Scientist: A tyrosine stands out in the loop at the tail of our target, a virion structural protein from unclassified Caudoviricetes. The binder is an antibody Fv.

The target sequence is: MAITIPYTRLASFKNLDKNLRWGQAFHSHMELHKITNPEDKEWCDKLWNADDRTAADLLASVVDYNN

The starting design is: VH: EVQLVESGGVLVKPGGSLKLSCAASGFAFSNWIMSWVRQTPEKRLEWVATITNSGSSTYYTDDVKGRFTVSRDNARNNLFLQMSHLRSEDTGIYYCSRPAVFPRAGFWGRGTTLTVSS VL: DIQMTQSPTSLSVSVGETVTITCRISENIGKHLAWYQQKEGKSPQLLVYAADNLEDGVPSRFSGSGSGTQYSLKINSLQSEDFGNYYCQHEGYDSWTFGGGTKVEIK

Predicted structure:
Amino acid sequence: MAITIPYTRLASFKNLDKNLRWGQAFHSHMELHKITNPEDKEWCDKLWNADDRTAADLLASVVDYNN
Amino acid sequence: EVQLVESGGVLVKPGGSLKLSCAASGFAFSNWIMSWVRQTPEKRLEWVATITNSGSSTYYTDDVKGRFTVSRDNARNNLFLQMSHLRSEDTGIYYCSRPAVFPRAGFWGRGTTLTVSS
Amino acid sequence: DIQMTQSPTSLSVSVGETVTITCRISENIGKHLAWYQQKEGKSPQLLVYAADNLEDGVPSRFSGSGSGTQYSLKINSLQSEDFGNYYCQHEGYDSWTFGGGTKVEIK
Repeated sequence: MAITIPYTRLASFKNLDKNLRWGQAFHSHMELHKITNPEDKEWCDKLWNADDRTAADLLASVVDYNN
Repeated sequence: EVQLVESGGVLVKPGGSLKLSCAASGFAFSNWIMSWVRQTPEKRLEWVATITNSGSSTYYTDDVKGRFTVSRDNARNNLFLQMSHLRSEDTGIYYCSRPAVFPRAGFWGRGTTLTVSS
Repeated sequence: DIQMTQSPTSLSVSVGETVTITCRISENIGKHLAWYQQKEGKSPQLLVYAADNLEDGVPSRFSGSGSGTQYSLKINSLQSEDFGNYYCQHEGYDSWTFGGGTKVEIK
């Protein structure tokens, strides 16, 4: 998996769209729809479909705490 | 609900060895980096070690390099700290920690107390 | 090596006062800074992460600010349950550093 999310981008993001789950809002914010690699796209699709608990677990696997 | 339960802290003589354990539940443990942090009797907080989610990389504060080894068992949701050549300055409360990843809060266990004394 | 200097070391204050705690760091840490509260006999509890994000459930009288090499925690109108120890922390895979702590006690 090549996806890496900088901690500061994750920590500073706020979901202001009440029509979206947190994972959907973050997916849109990071423009993850542009990822076409099959393995990475699968992860992005999981984030889109996730509730908040699952979204945090998915993001934990790809967060870069040094950035 | 997230739970982190540390165990194994006891009184040990200087030069001794001890393995601490942390049992994790309520989250996808294998997805998260995990850390050990200790609190000295003077109430200072000191980072001890960090291990990546897969266990592929480990990091240590200088004071413990060569003496402590952090490890994890992702199948059983356990984090470990193997300690050797213990010194009196290793005395403290050892906490298992899961760092924050929004929207989930960071989490610390209740700690386990290690005393290194003659 | 990242060095963190937390000030003041202690405060003696009354309920209702406003408190500011400062953390200075030896290099720019890109807002990878958290604030923790520890009450007697308890483990540390996260208050603020990424410099200025309030943890869920933390009262709005707490706020974090700062960037680069200097960060602050502010407690507006301090309450009796706010007495205890406060710590700043830098987070990274290979170096996590804590400030020396600030004891906030009743005057």

Colleague: That is Tyr65, numbering sequentially along each chain. Antibody residues carry the label heavy or light; the rest are the target's. Every structure and outcome here is computed, and none is measured. Each variant is compared with the baseline, the best design so far.

Scientist: Is heavy Ala28Thr/Ile33Ala likely to harm binding?

Colleague: Yes, it is predicted to. Heavy Ala28 makes a backbone hydrogen bond to Asp57, and heavy Ile33 rests against Tyr65. The variant cannot be placed reliably on the target, so its contacts are unknown and neither substitution can be singled out.

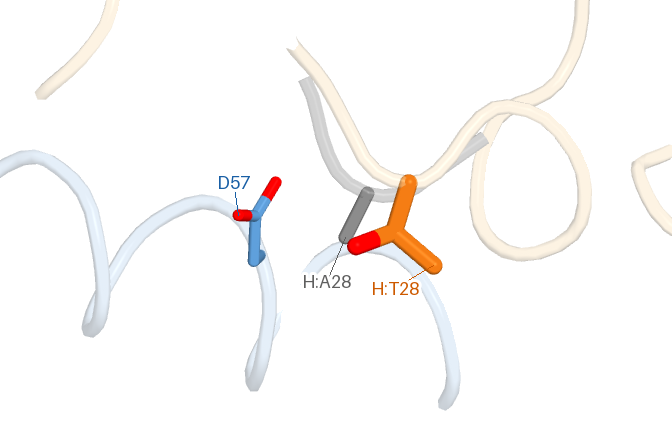
Heavy Ala28Thr near Asp57, with the old side chain gray, the new one orange and target residues blue. Throughout, dashed lines are the polar contacts of just the one model drawn; only those that persist from model to model count as bonds in the text.

Scientist: Does light Gly30Ser/Tyr93Gly sacrifice binding strength?

Colleague: No, predicted strength improves, and this becomes the baseline. Light Ser30 only grazes Thr8, as glycine did. Removing light Tyr93 gives up most of its contact with Tyr65 and Asn66, but light Trp96 now meets Tyr65, perhaps because there is room. Heavy Arg104 also loses its close approach to the like-charged Arg53.

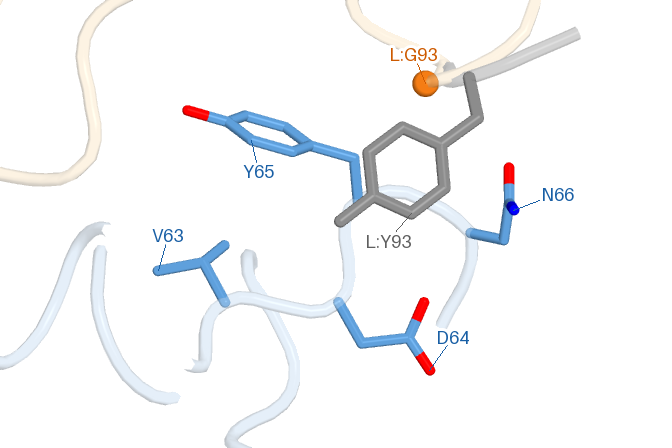
Light Tyr93Gly beside Tyr65 and Asn66.

Scientist: Does heavy Pro99Ala hold the target as well as before?

Colleague: No, it is predicted to hold less well. Alanine sits against Tyr65, which proline only brushes, but the light chain loses contacts with Tyr7, Ala11 and Asn67. The rigid proline may shape heavy CDR3 so that both chains fit.

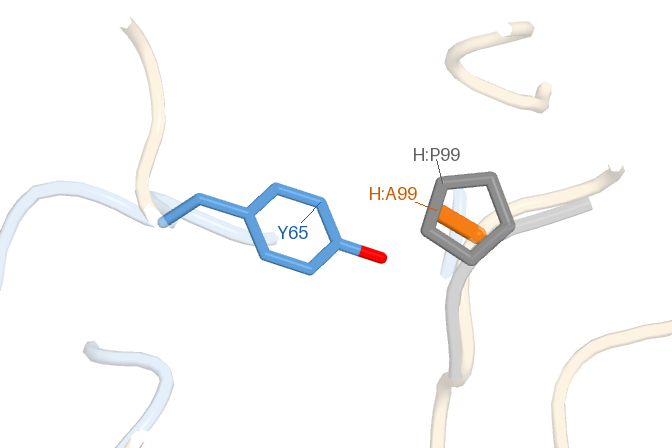
Heavy Pro99Ala next to Tyr65.

Scientist: Is heavy Arg104Leu/light Gly93Met a favourable change?

Colleague: No, the prediction is strongly unfavourable. Heavy Leu104 lies against Arg53 and Ala56, where arginine just skims Asp52. Light Met93 covers Tyr65 and Asn66 and bonds to the latter through its backbone. Yet light Trp96 loses Tyr65, so refilling that space may be part of the cost.

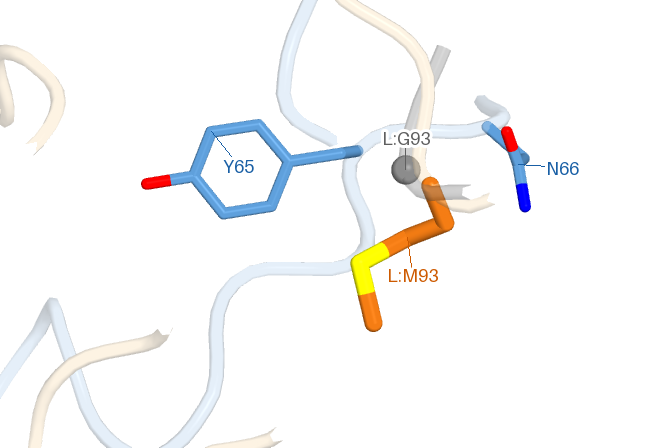
Light Gly93Met with Tyr65 and Asn66.

Scientist: How does heavy Phe102Pro look for binding?

Colleague: Very promising: predicted binding improves greatly, making this the baseline. Phenylalanine touches Leu10, Trp22, Ala56 and Leu59, while proline keeps only Leu10, and heavy Arg104 gains Ala56. Since contact is given up, I infer that a compact residue that restrains the backbone seats the loop better on this hydrophobic patch.

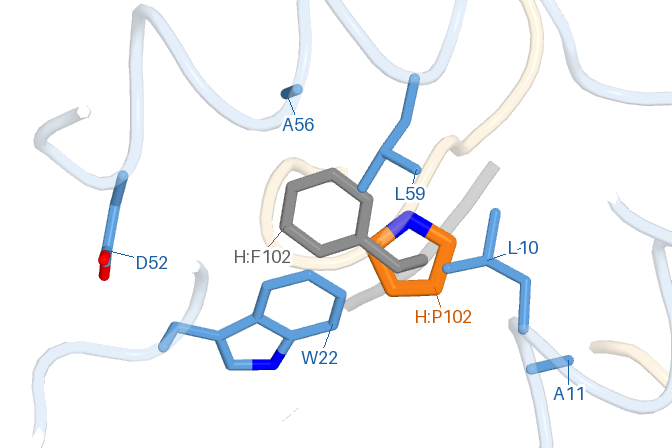
Heavy Phe102Pro among Leu10, Trp22, Ala56 and Leu59.

Scientist: Does heavy Gly106Pro/light His32Asn lose or gain affinity?

Colleague: It gains predicted affinity and is carried forward. Heavy position 106 has no lasting target contact either way, though proline could stiffen the loop. Light Asn32 keeps histidine's contact with Tyr7 and its hydrogen bond to the Tyr65 backbone, while releasing Thr8 and Asn67. Heavy Ala100 switches its backbone bond from Tyr65 to Tyr7, and heavy Val101 gains Tyr65. The two substitutions' contributions cannot be separated.

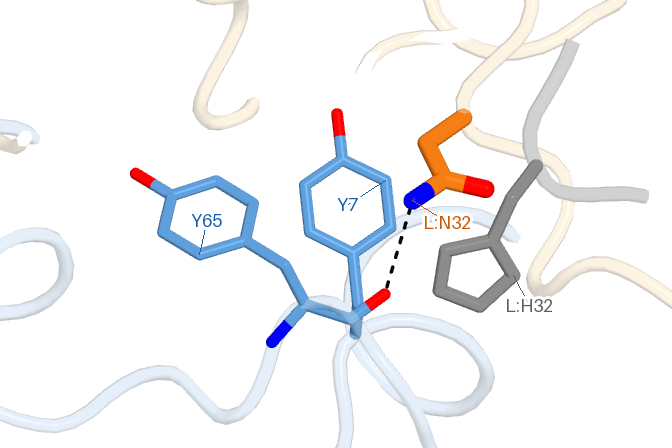
Light His32Asn by Tyr7 and Tyr65, with the old binder laid onto the new pose.

Scientist: Is heavy Val101Phe likely to be harmful?

Colleague: Yes, severely so in the prediction. Valine fits against Leu59, Ala60 and Tyr65. Phenylalanine reaches further, to Tyr7, Leu10, Ala56 and Val63, but loses Tyr65. Hydrogen bonds from heavy Asn31 to Ser61 and light Lys31 to Ser12 also go, suggesting that the ring pushes its neighbours out of place.

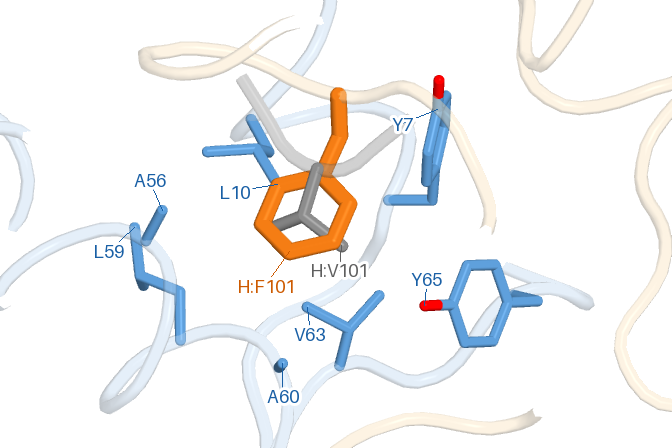
Heavy Val101Phe amid Tyr7, Leu10, Leu59, Ala60 and Tyr65.

Scientist: Does heavy Ala100Ile/light Ala50Ile cost binding strength?

Colleague: Yes, predicted strength falls. Light Ile50 touches Ala11 just as alanine does, while heavy Ile100 loses the backbone bond to Tyr7. Heavy Pro99 and heavy Val101 both leave Tyr65. The branched side chains may be too bulky here.

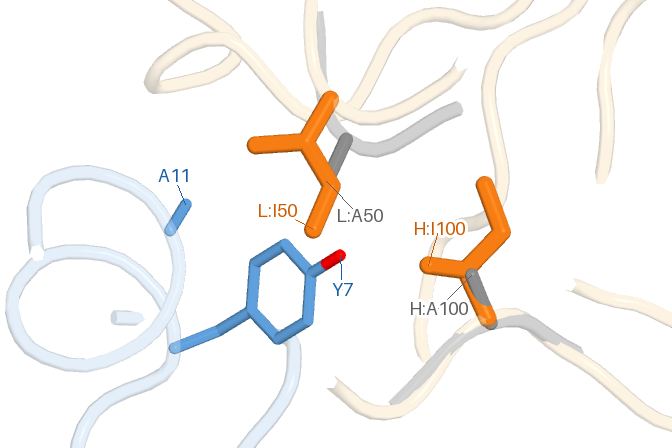
Light Ala50Ile and heavy Ala100Ile with Tyr7 and Ala11.

Scientist: Does heavy Pro103Lys/light Ser30Thr hold on as well as the baseline?

Colleague: No, its modelled hold is far weaker. Heavy Pro103 contacts Trp22, Asp52 and Ala56; lysine keeps only Trp22 and forms no salt bridge. Light Ser30 by now hydrogen-bonds to Thr8 and the Asn67 backbone, and threonine makes neither bond despite its hydroxyl. Either loss could matter.

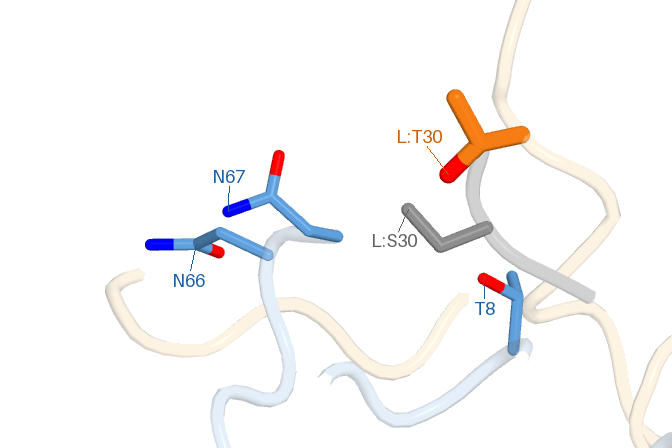
Light Ser30Thr near Thr8, Asn66 and Asn67, with the old binder laid onto the new pose.

Scientist: Would heavy Ile33Leu/light Ser30Leu be favourable?

Colleague: No, it is predicted to be unfavourable. Heavy Leu33 retains the Tyr65 contact. Light Leu30 lies along Thr8, Asn66 and Asn67, but its hydrocarbon side chain cannot replace serine's hydrogen bonds to this polar patch. Light Lys31 also loses Ala11 and Ser12.

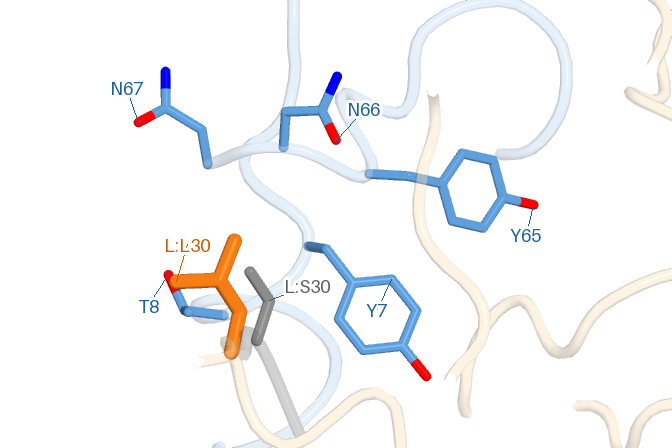
Light Ser30Leu beside Thr8, Asn66 and Asn67.

Scientist: How does heavy Ile33Val/light Asp94Tyr look?

Colleague: Poor; predicted binding deteriorates. Heavy Val33 still meets Tyr65, and light Tyr94 leans on Tyr65 and Asn66, where aspartate hardly reaches Asn66. However, heavy Val101 loses Tyr65, and heavy Ala100 and heavy Pro102 lose Tyr7. The new contacts seem to come at the expense of heavy CDR3.

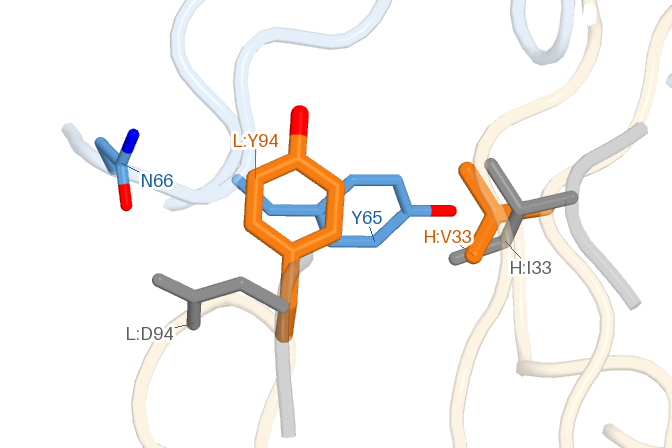
Light Asp94Tyr and heavy Ile33Val around Tyr65 and Asn66.

Scientist: Does affinity rise or fall with heavy Ile33Pro/Ala100Asn?

Colleague: Predicted affinity falls. Heavy Asn100 hydrogen-bonds to Tyr7 and, through its backbone, to Tyr65. But heavy Pro33 makes only glancing contact with Tyr65, heavy Val101 loses that residue, and heavy Pro102 and light Ser30 lose Tyr7. The added bonds apparently do not repay the looser packing around both tyrosines.

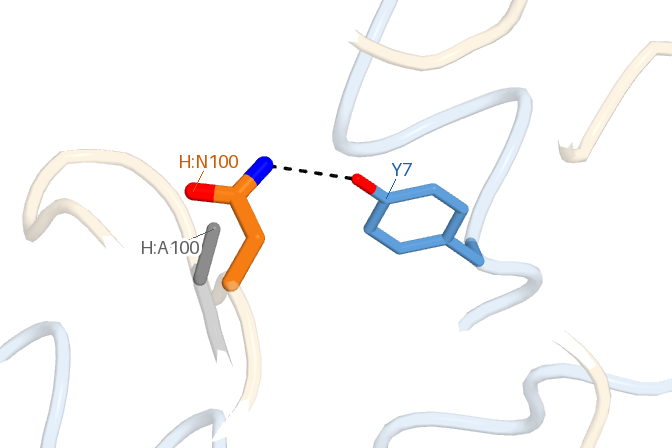
Heavy Ala100Asn next to Tyr7.

Scientist: Should we expect light Gly93His to harm binding?

Colleague: Yes, it is likely harmful by the prediction. In this baseline, glycine makes a backbone hydrogen bond to Asn66, which histidine trades for contact with Tyr65. Together with the tyrosine and methionine designs, this suggests that a large side chain here hinders the fit against the target's tail.

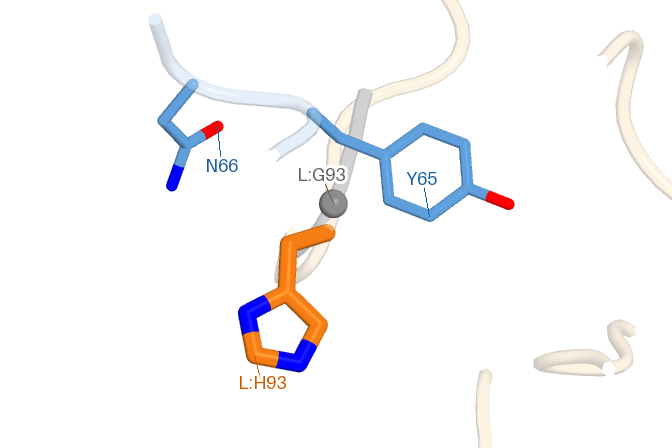
Light Gly93His by Tyr65 and Asn66.

Scientist: Is any strength sacrificed with heavy Pro102Tyr?

Colleague: Yes, a great deal of predicted strength. Tyrosine keeps Leu10 but exchanges Tyr7 for Trp22, while heavy Pro103 loses Ala56 and light Lys31 its bond to Ser12. Both aromatic residues at this position do much worse than proline, which supports the idea that the loop needs a compact, rigid turn.

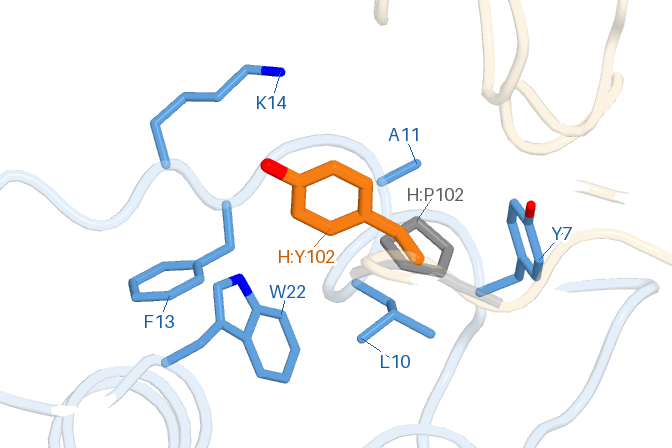
Heavy Pro102Tyr among Tyr7, Leu10 and Trp22.

Scientist: Does heavy Ala28Thr on its own hold the target equally well?

Colleague: Yes, about as well in the prediction, so the baseline stays. Threonine keeps alanine's packing and backbone bond with Asp57 and adds another hydrogen bond, to no evident benefit. That points to heavy Ile33Ala as the trouble in the earlier pair, although the baseline has since changed.

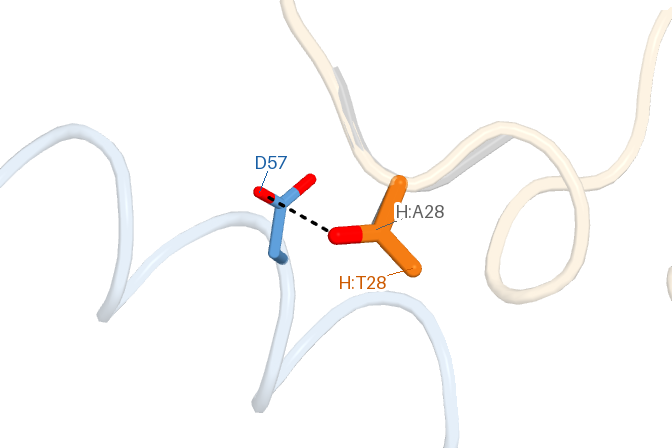
Heavy Ala28Thr beside Asp57.

Scientist: Is heavy Arg104Gly/light Ser30His favourable?

Colleague: It is predicted to be neutral and is not kept. Heavy Arg104 is again close to Arg53, and glycine removes that like-charge pairing along with most of the packing there. Light His30 replaces serine's bonds with one to the Asn66 backbone, while light Lys31 and light Asn32 lose hydrogen bonds. Gains and losses may cancel.

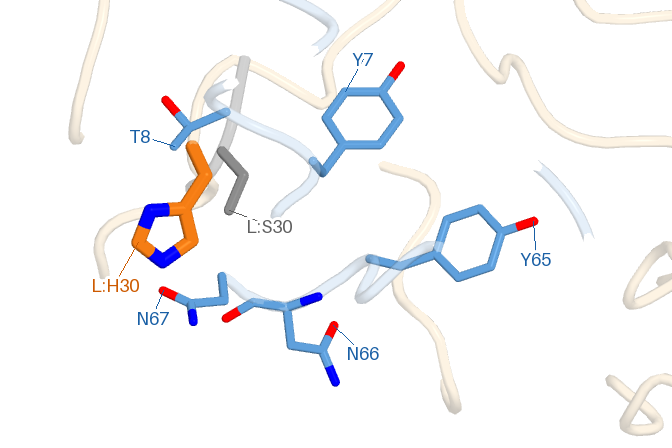
Light Ser30His near Thr8, Asn66 and Asn67.

Scientist: What is the outlook for light Asp52Trp?

Colleague: Unremarkable, with predicted binding about unchanged, so the aspartate stays. Its salt bridge to Lys14 goes, as does the bond from light Asn53 to that lysine. Tryptophan instead lies against Lys14 and hydrogen-bonds to the Ala11 backbone, which seems a fair exchange.

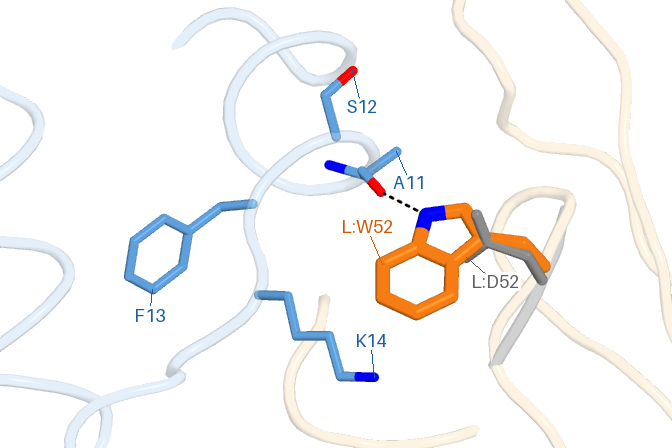
Light Asp52Trp with Ala11 and Lys14.

Scientist: Does heavy Phe27Gly gain or lose affinity?

Colleague: It loses heavily in predicted affinity, and no dependable binding arrangement emerges. Phenylalanine only skims Asp57, so direct contact does not explain this. Such a ring commonly supports heavy CDR1 from within, and glycine may let the loop slacken.

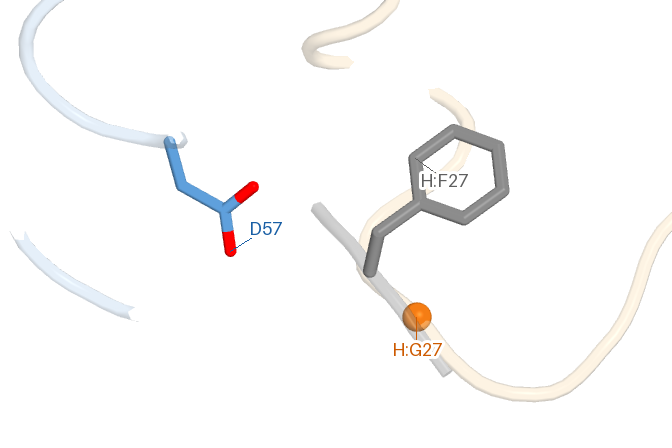
Heavy Phe27Gly near Asp57.

Scientist: Which design comes out best overall?

Colleague: The one carrying heavy Phe102Pro/Gly106Pro and light Gly30Ser/His32Asn/Tyr93Gly. It is predicted to bind far better than the start, and its interface is modelled with confidence.

Its sequence is: VH: EVQLVESGGVLVKPGGSLKLSCAASGFAFSNWIMSWVRQTPEKRLEWVATITNSGSSTYYTDDVKGRFTVSRDNARNNLFLQMSHLRSEDTGIYYCSRPAVPPRAPFWGRGTTLTVSS VL: DIQMTQSPTSLSVSVGETVTITCRISENISKNLAWYQQKEGKSPQLLVYAADNLEDGVPSRFSGSGSGTQYSLKINSLQSEDFGNYYCQHEGGDSWTFGGGTKVEIK

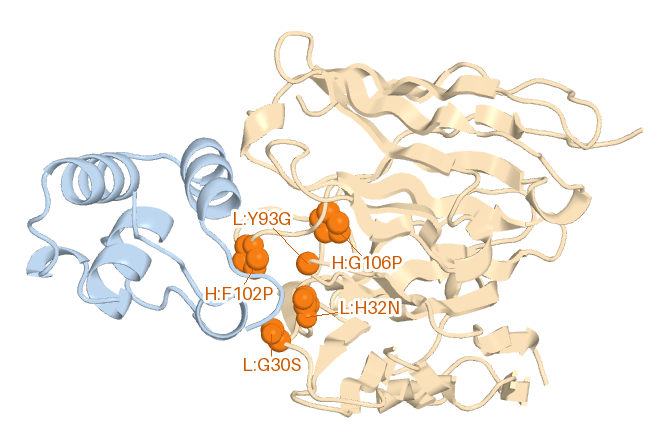
The whole final complex, with the target pale blue, the binder pale orange and the side chains that differ from the start as orange spheres.

Scientist: So what does this target want from a binder?

Colleague: The predictions favour a compact, probably rigid heavy CDR3 against Tyr7, Leu10, Trp22, Ala56, Leu59 and Tyr65. That means proline at heavy 102, valine at heavy 101 and proline at heavy 99. Heavy Ala100 and heavy Pro103 look worth keeping too, though their replacements come only in pairs. Heavy CDR1 supplies hydrogen bonds to Asp57 and Ser61 through heavy Asn31 and heavy Trp32, with heavy Ile33 against Tyr65 and heavy Phe27 as likely support.

On the light chain, they favour the polar Ser30 and Asn32 for bonding to the target's Thr8 and tail backbone, and glycine at 93. Light 52 and heavy 28 have some latitude. Avoid aromatic rings at heavy 101 and 102, bulk at light 93 and glycine at heavy 27, and distrust added contacts that pull the binder away from Tyr7 and Tyr65.